# Shaping a minibinder against a lipocalin-like protein

A tryptophan lies on a strand of our target, a lipocalin-like domain-containing protein from Bacteroidota, with a tyrosine beside it and phenylalanines nearby. A 66-residue minibinder pairs its third strand with that target strand and lays side chains across the rings. Every structure and outcome discussed here is computed, and none has been measured.

Target sequence: MNRFYTLIILFFAGLSFTANAQTDVTLQNCTKYLEPGFISDGQQYKALLSGGEVAEFHTTFYANNYYRIVGATGKMEKNVIFSIYDEENHLLFSNKDHQNSPYWDFQFTNSINCTIEAKLNQKEVTSGFVLLLIGFKQ

Starting binder: PTLTVTVTYRDQDGDERTRIVDVELPDEASDIEFIILSNPDLGAVVVITIYLDEDGEWQVKTVDLN

Predicted complex (target, then binder):
Amino acid sequence: MNRFYTLIILFFAGLSFTANAQTDVTLQNCTKYLEPGFISDGQQYKALLSGGEVAEFHTTFYANNYYRIVGATGKMEKNVIFSIYDEENHLLFSNKDHQNSPYWDFQFTNSINCTIEAKLNQKEVTSGFVLLLIGFKQ
Amino acid sequence: PTLTVTVTYRDQDGDERTRIVDVELPDEASDIEFIILSNPDLGAVVVITIYLDEDGEWQVKTVDLN
């Protein structure tokens, strides 16, 4: 009984502690990147990606609103490449053409349904969660 | 023809700024729409113009104001 009990304690004590420095990639932890001036649309556009995988998110941008898009992997850095397409798959914009800058402010003269593709910048990050934040100006 | 687009964006300090952008389009362009993008930290403004050409084909024109 005592030998069995001792082995269980040692095994249990040894199971912890290879936590990466990466915090949870959640809307709650990353919403600060919309501040000041932008309010989250309340959607969590999140995917676990590796290598060259691409996540697709669908949203509508409405005319007369001012938006911010942020790509994050825990911090707002140049780690997410995002590209915006219309309903007919015409490429409208990619931050890849602008040094992978992590945020962009948008306004549209017409309401438009978009697909947003997000992927990791593989030169910086090979796997992990990607969060796309979309906020609008109050 | 040349269309004049007035772009309003916020700068790094949160102040509203206005720029005037000229966009050259073919005479036959129709159904013209704009997307205005900005990044205050880069000082970048991008005007994307979406239009139908005379053949009814979708066209995208990008003007970078960096």

The tryptophan is Trp104. Residues named here with numbers of 66 or above belong to the target, and the rest to the binder. Each candidate is made from, and compared with, the best so far, which we call the working design.

## The His90 contact and the Tyr103 corner

Binder Trp58, on the fifth strand, rests against target His90. What happens with Trp58→Val?

Prediction: The candidate is superior by the score and becomes the working design. Valine still meets His90, which suggests that this contact has no need of a bulky ring.

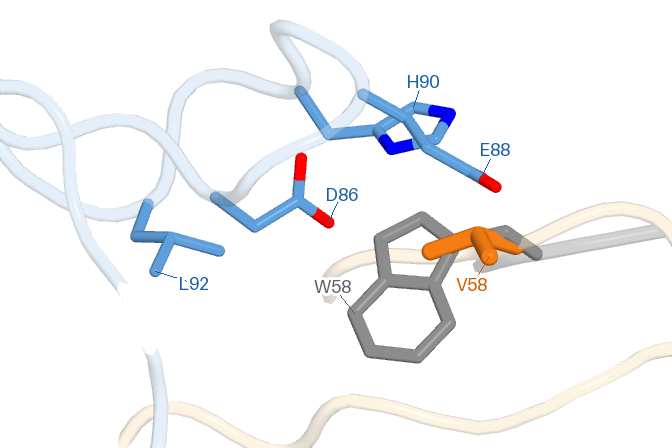
Trp58→Val, with the old side chain gray, the new one orange, and target Asp86, Glu88, His90 and Leu92 blue. Throughout, dashed lines are the polar contacts of just the one model drawn; the text follows the consensus of the predictions, so the two can differ.

Binder Asn39 ends the third strand, hydrogen-bonding to the backbone and side chain of Tyr103 and lying against it and Trp104. How does the similarly sized Asn39→Leu fare?

Prediction: It is far inferior by the score, and the binder cannot be placed reliably on the target. Leucine's side chain cannot form hydrogen bonds, so losing the amide is the likely cause.

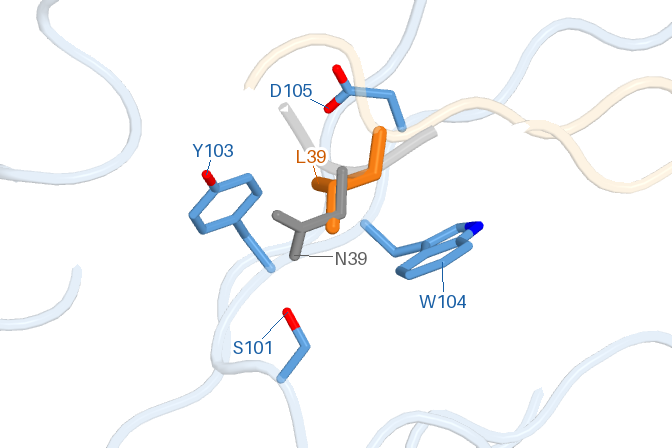
Asn39→Leu beside target Ser101, Tyr103, Trp104 and Asp105.

Binder Ile32, in a loop, grazes target Asn110, while Glu33 leans on it. What if Ile32→Tyr and Glu33→Thr accompany Asn39→Lys at the Tyr103 corner?

Prediction: By the score, this combination is far inferior. Tyr32 stays peripheral and Thr33 gains a hydrogen bond to Asn110. Lys39 meets Ser101 and Trp104 but bonds only to the backbone of Tyr103, while binder Asp41 loses its bonds there and Ala44 leaves Trp104. The disturbed corner may be responsible, though no change is isolated.

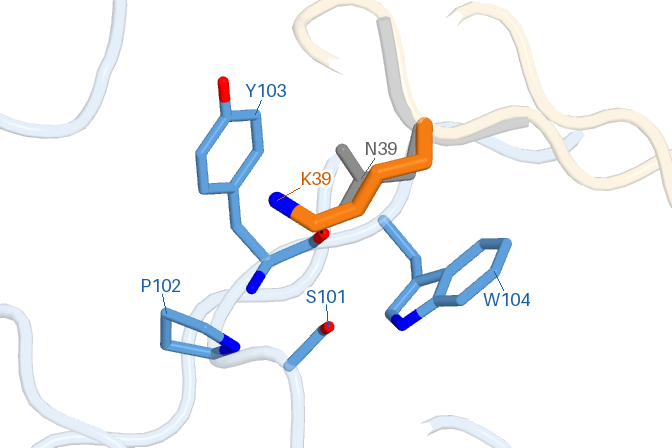
Asn39→Lys among target Ser101, Pro102, Tyr103 and Trp104.

## The patch around Leu92 and Phe93

On the third strand, binder Ile35 touches target Leu92 and Phe108. Does removing a carbon with Ile35→Val matter?

Prediction: The two are about level by the score, and isoleucine stays. Valine keeps Phe108 and gives up Leu92, so that extra reach appears dispensable.

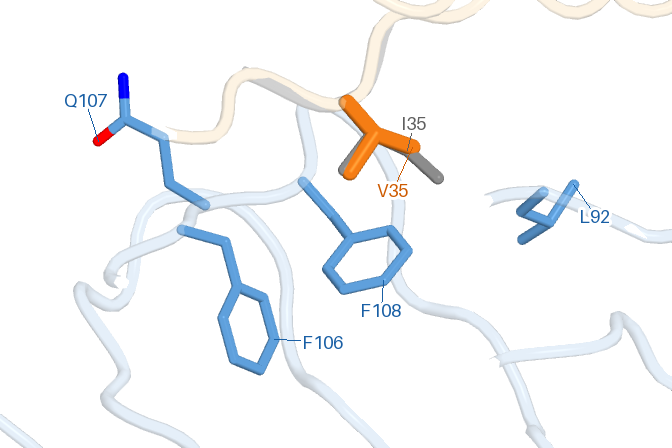
Ile35→Val near target Leu92, Phe106 and Phe108.

Binder Phe34 lies against target Thr109 and bonds to it through the backbone. With Ile35 on Leu92 and Phe108, and Val58 on His90, what follows from Phe34→Asn, Ile35→Tyr and Val58→Tyr?

Prediction: The result is far inferior by the score, with no trustworthy arrangement of the complex. Tyrosine at 35 might crowd the paired strands, but there are no dependable contacts to check that against.

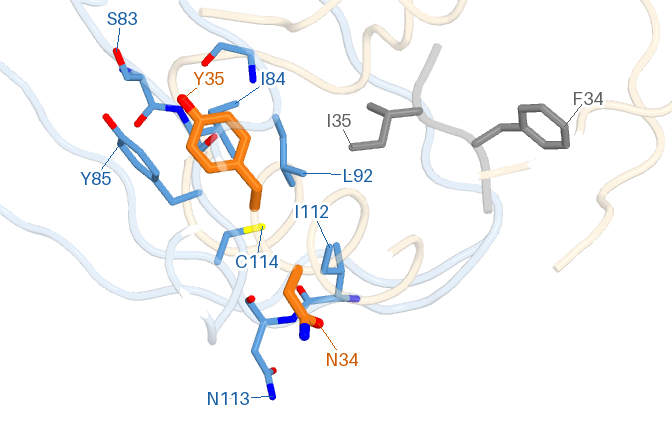
Phe34→Asn and Ile35→Tyr laid onto the earlier design's pose, near target Tyr85, Leu92, Phe93 and Ile112.

Binder loop residue Asp41 hydrogen-bonds to Tyr103, fourth-strand Ile48 sits on Phe93, and Val58 meets His90. Where do Asp41→Ala, Ile48→Lys and Val58→Ala take us?

Prediction: They give a candidate inferior by the score. Ala58 keeps His90, but Ala41 hardly reaches Tyr103, Lys48 trades Phe93 for a bond to the Leu92 backbone, and binder Val46 leaves Trp104. Those losses probably outweigh the gains, which include a bond from binder Thr8 to Gln107.

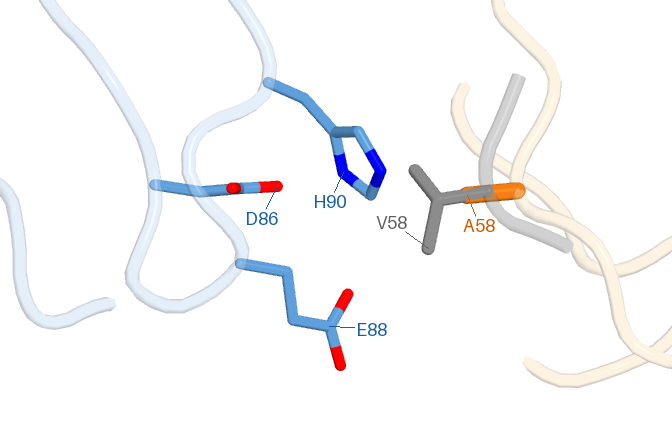
Val58→Ala beside target Asp86, Glu88 and His90.

Suppose we alter only binder Ile48, the partner of target Phe93. What does Ile48→Tyr do?

Prediction: This single change is far inferior by the score. Tyrosine merely skims Leu92, Phe93 and His98, and binder Val46 again loses Trp104. The rigid ring seems unable to settle where isoleucine fits, even beside an aromatic partner.

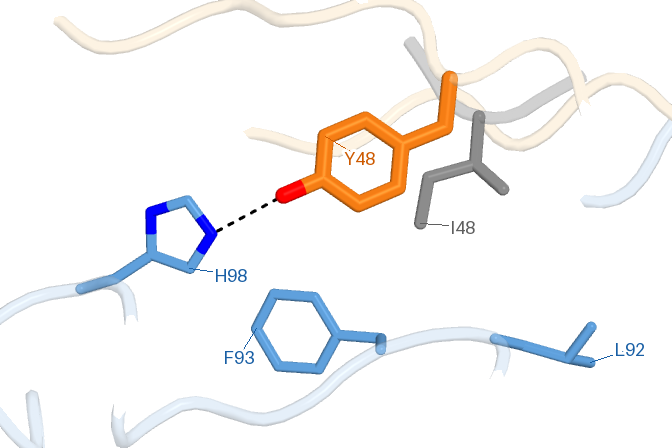
Ile48→Tyr facing target Leu92, Phe93 and His98.

## The paired strands and their flanks

Binder Ser38 hydrogen-bonds to target Tyr66 and pairs its backbone with Asp105. What comes of Ser38→Arg, together with Val58→Thr at the His90 contact?

Prediction: The score hardly moves, and neither change is kept. Arg38 preserves the pairing and rests on Tyr66 in place of bonding to it. Thr58 keeps His90 and bonds to Glu88, and binder Arg10 no longer sits near the like charge of Lys137. These shifts may be small or may cancel.

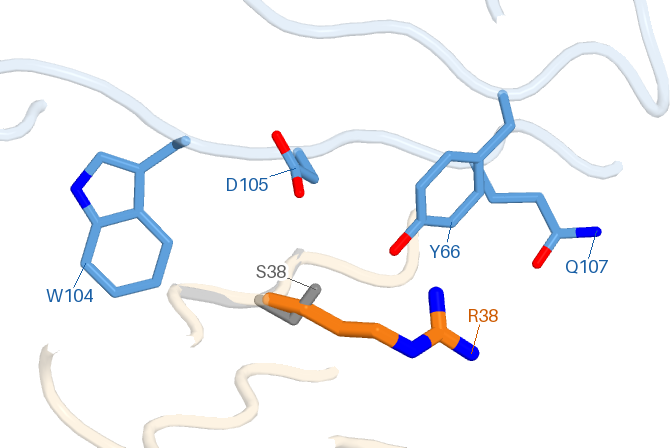
Ser38→Arg near target Tyr66, Trp104, Asp105 and Gln107.

On the third strand, binder Phe34 covers Thr109, and Leu37 points into Phe93, Trp104 and Phe106. How do Phe34→Val and Leu37→Ala compare?

Prediction: The pair is superior by the score, and both enter the working design. Val34 keeps the backbone bonds to Thr109 without the packing, and Ala37 still touches the same rings. Smaller side chains may let the strands fit more comfortably, though neither change can be credited alone.

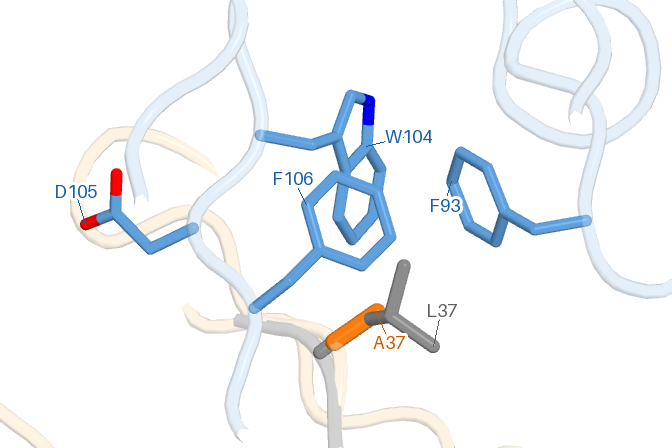
Leu37→Ala among target Phe93, Trp104 and Phe106.

Binder Asp64, on the fifth strand, only brushes target His98. What about lengthening it with Asp64→Glu?

Prediction: It is essentially a tie by the score, so aspartate remains. Glutamate offers the same charge and the same faint contact, which probably explains the indifference.

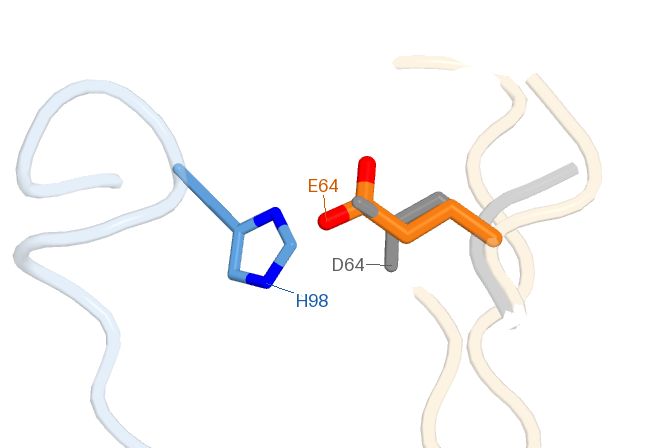
Asp64→Glu beside target His98.

On the binder's first strand, Thr8 grazes Gln107 and Tyr9 has no lasting target contact, while third-strand Ile35 meets Leu92 and Phe108. What should we expect of Thr8→Val, Tyr9→Leu and Ile35→Trp?

Prediction: The score places this candidate as far inferior. Val8 and Leu9 stay marginal. Trp35 adds Ile112 to its contacts and binder Ile48 settles onto Phe93, but Leu42 leaves Trp104. The contacts do not explain so large a drop; crowding at 35 or a disturbed binder fold might.

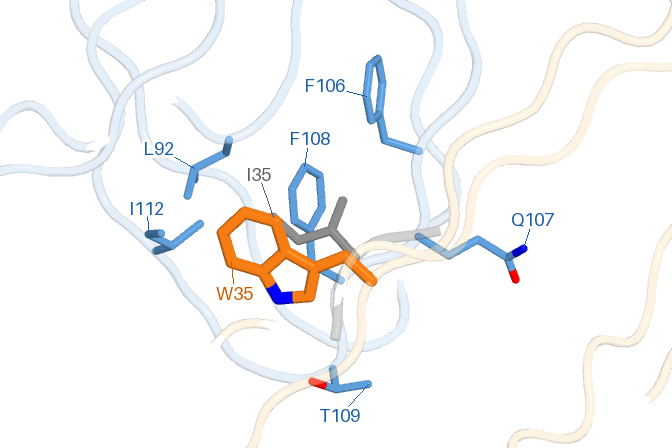
Ile35→Trp among target Leu92, Phe106, Phe108 and Ile112.

## From Tyr103 to Thr109

Binder Asp41 bonds to target Tyr103, and Ile48 now only skims Leu92 and Phe93. What is the effect of Asp41→Phe with Ile48→Leu?

Prediction: Together they are inferior by the score. Leu48 remains loosely engaged. Phe41 lies on Tyr103 without bonding, binder Pro40 loses that ring, and Asn39 trades its hold on the Tyr103 side chain for Ser101. Although Val34 gains packing on Thr109, the disrupted polar network likely costs more.

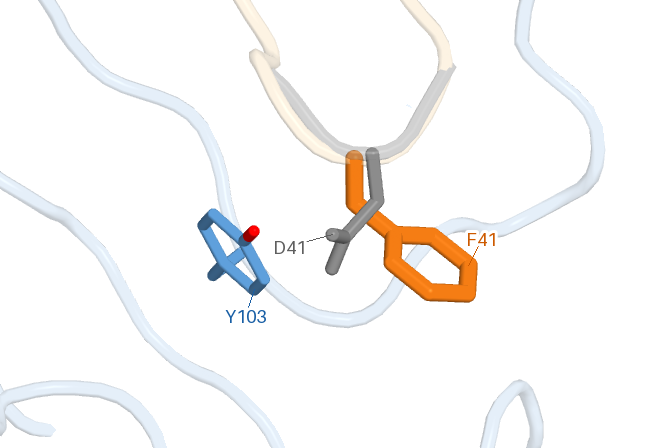
Asp41→Phe against target Tyr103.

First-strand Arg10 has no consistent target partner in the working design. Does Arg10→Asn make a difference?

Prediction: By the score there is little to choose, and arginine stays. Asn10 just reaches target Lys137, apparently too lightly to matter.

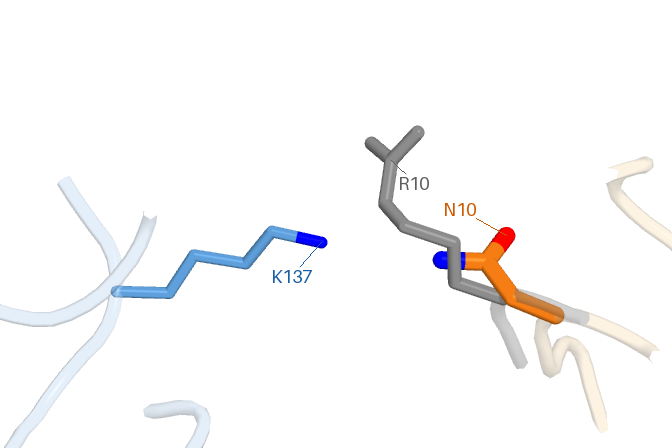
Arg10→Asn near target Lys137.

Binder Ile36 pairs its backbone with Gln107, and Asn39 bonds to Tyr103 beside Trp104. How do Ile36→Tyr and Asn39→His turn out?

Prediction: This candidate is inferior by the score. Tyr36 adds packing on Gln107 and Thr109. His39 keeps the bond to the Tyr103 backbone but loses the one to its side chain, while binder Asp41 loses its backbone bond and Leu42 leaves Trp104. Histidine seems an incomplete substitute for the amide, though Tyr36 may contribute.

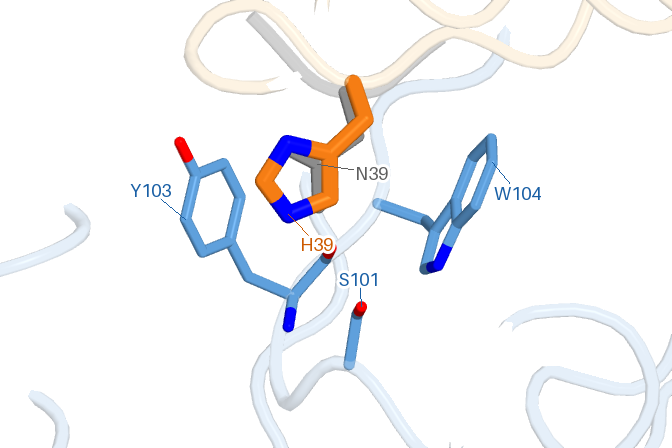
Asn39→His beside target Ser101, Tyr103 and Trp104.

Binder Val34 holds Thr109 through its backbone, and Asp41 holds Tyr103. What do Val34→Arg and Asp41→Tyr bring?

Prediction: The outcome is inferior by the score. Arg34 keeps the bonds and adds packing, but Tyr41 only rests on Tyr103. Binder Asn39 and Leu42 turn toward Ser101, away from the Tyr103 side chain and Trp104 respectively. The resemblance to Phe41 points to the lost aspartate.

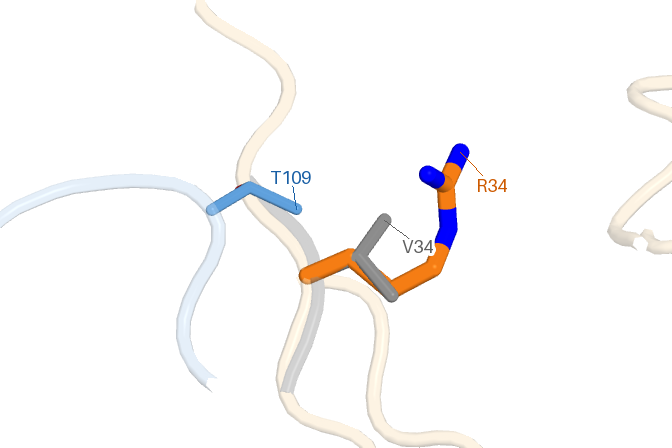
Val34→Arg beside target Thr109.

## The aromatic cluster and the Asn110 edge

Fourth-strand Val46 touches target Trp104, Val58 touches His90, and Arg10 lacks a regular partner. What happens with Arg10→Pro, Val46→Leu and Val58→Leu?

Prediction: The candidate is superior by the score, and all three changes are carried forward. Pro10 meets Tyr66, Leu46 spans Phe93, His98 and Trp104, Leu58 keeps His90, and binder Ile48 returns to Phe93. Fuller nonpolar coverage of the rings is a plausible reason, with the individual shares unknown.

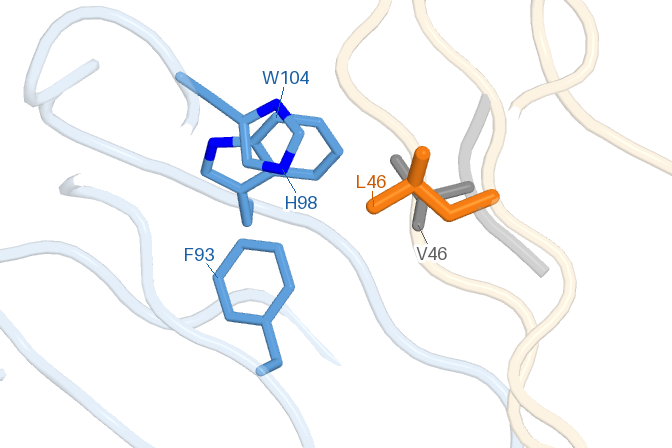
Val46→Leu among target Phe93, His98 and Trp104.

Binder Glu33 begins the third strand against target Asn110. What does removing its charge with Glu33→Val do?

Prediction: The score is about unchanged, and glutamate is retained. Valine leans on Asn110 too, so the charge appears unimportant here.

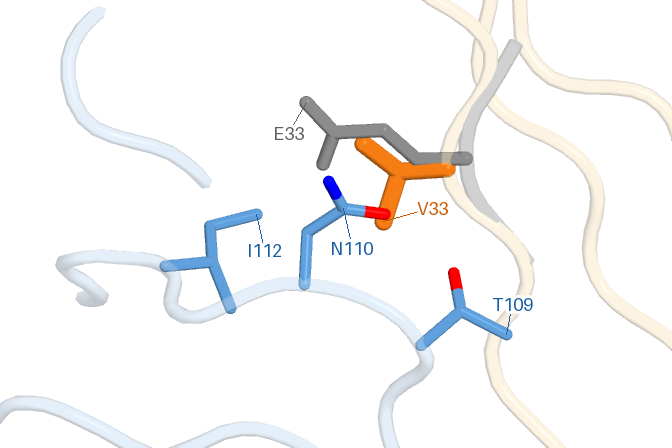
Glu33→Val near target Thr109, Asn110 and Ile112.

Binder Val34 pairs with Thr109, Ile35 rests on Phe108, and Ile48 on Phe93. How do Val34→Ala, Ile35→Asn and Ile48→Met fare?

Prediction: They prove inferior by the score. Met48 additionally reaches Phe106, Asn35 bonds to the Thr109 backbone, and binder Glu33 bonds to Asn110, but Ala34 loses the backbone-to-backbone bond. Frayed pairing and a polar amide against Phe108 may outweigh the additions.

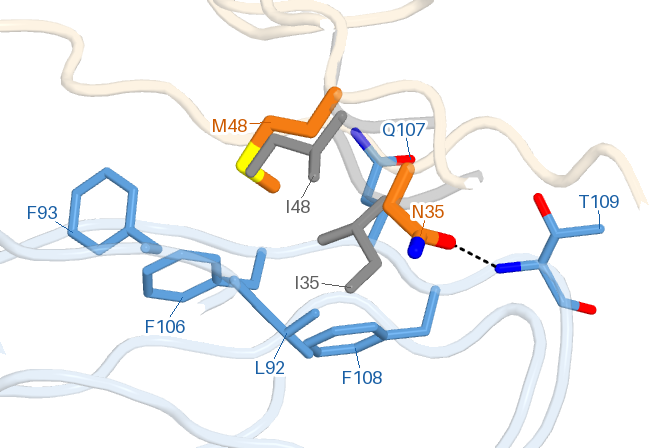
Ile35→Asn and Ile48→Met near target Phe93, Phe106, Phe108 and Thr109.

## The whole interface

The best design overall carries Arg10→Pro, Phe34→Val, Leu37→Ala, Val46→Leu and Trp58→Leu, the last by way of valine. It is far superior to the start by the score, and its interface is predicted with confidence.

Final binder: PTLTVTVTYPDQDGDERTRIVDVELPDEASDIEVIIASNPDLGAVLVITIYLDEDGELQVKTVDLN

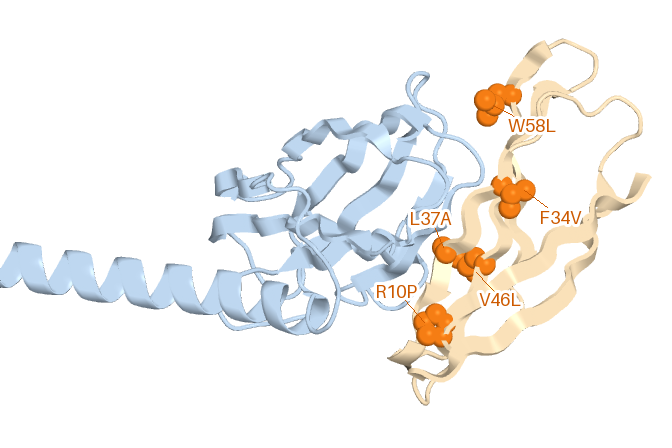
The final complex, with the target pale blue, the binder pale orange, and side chains that differ from the start as orange spheres.

What, then, does this target want? The predictions favor a binder strand whose backbone at 34, 36 and 38 pairs with target Thr109, Gln107 and Asp105, followed by Asn39 and Asp41 hydrogen-bonding to Tyr103. Over the target's rings they favor aliphatic side chains: alanine at 37, isoleucine or valine at 35, leucine at 46, isoleucine at 48, and valine or leucine at 58, with proline at 10 against Tyr66. Binder positions 33, 38 and 64 tolerate the substitutions tried.

The predictions disfavor replacing Asn39 or Asp41, and placing large rings at 35 or 48. That evidence is most direct for leucine at 39 and tyrosine at 48, each tried alone, and the rest is inferred from changes made together.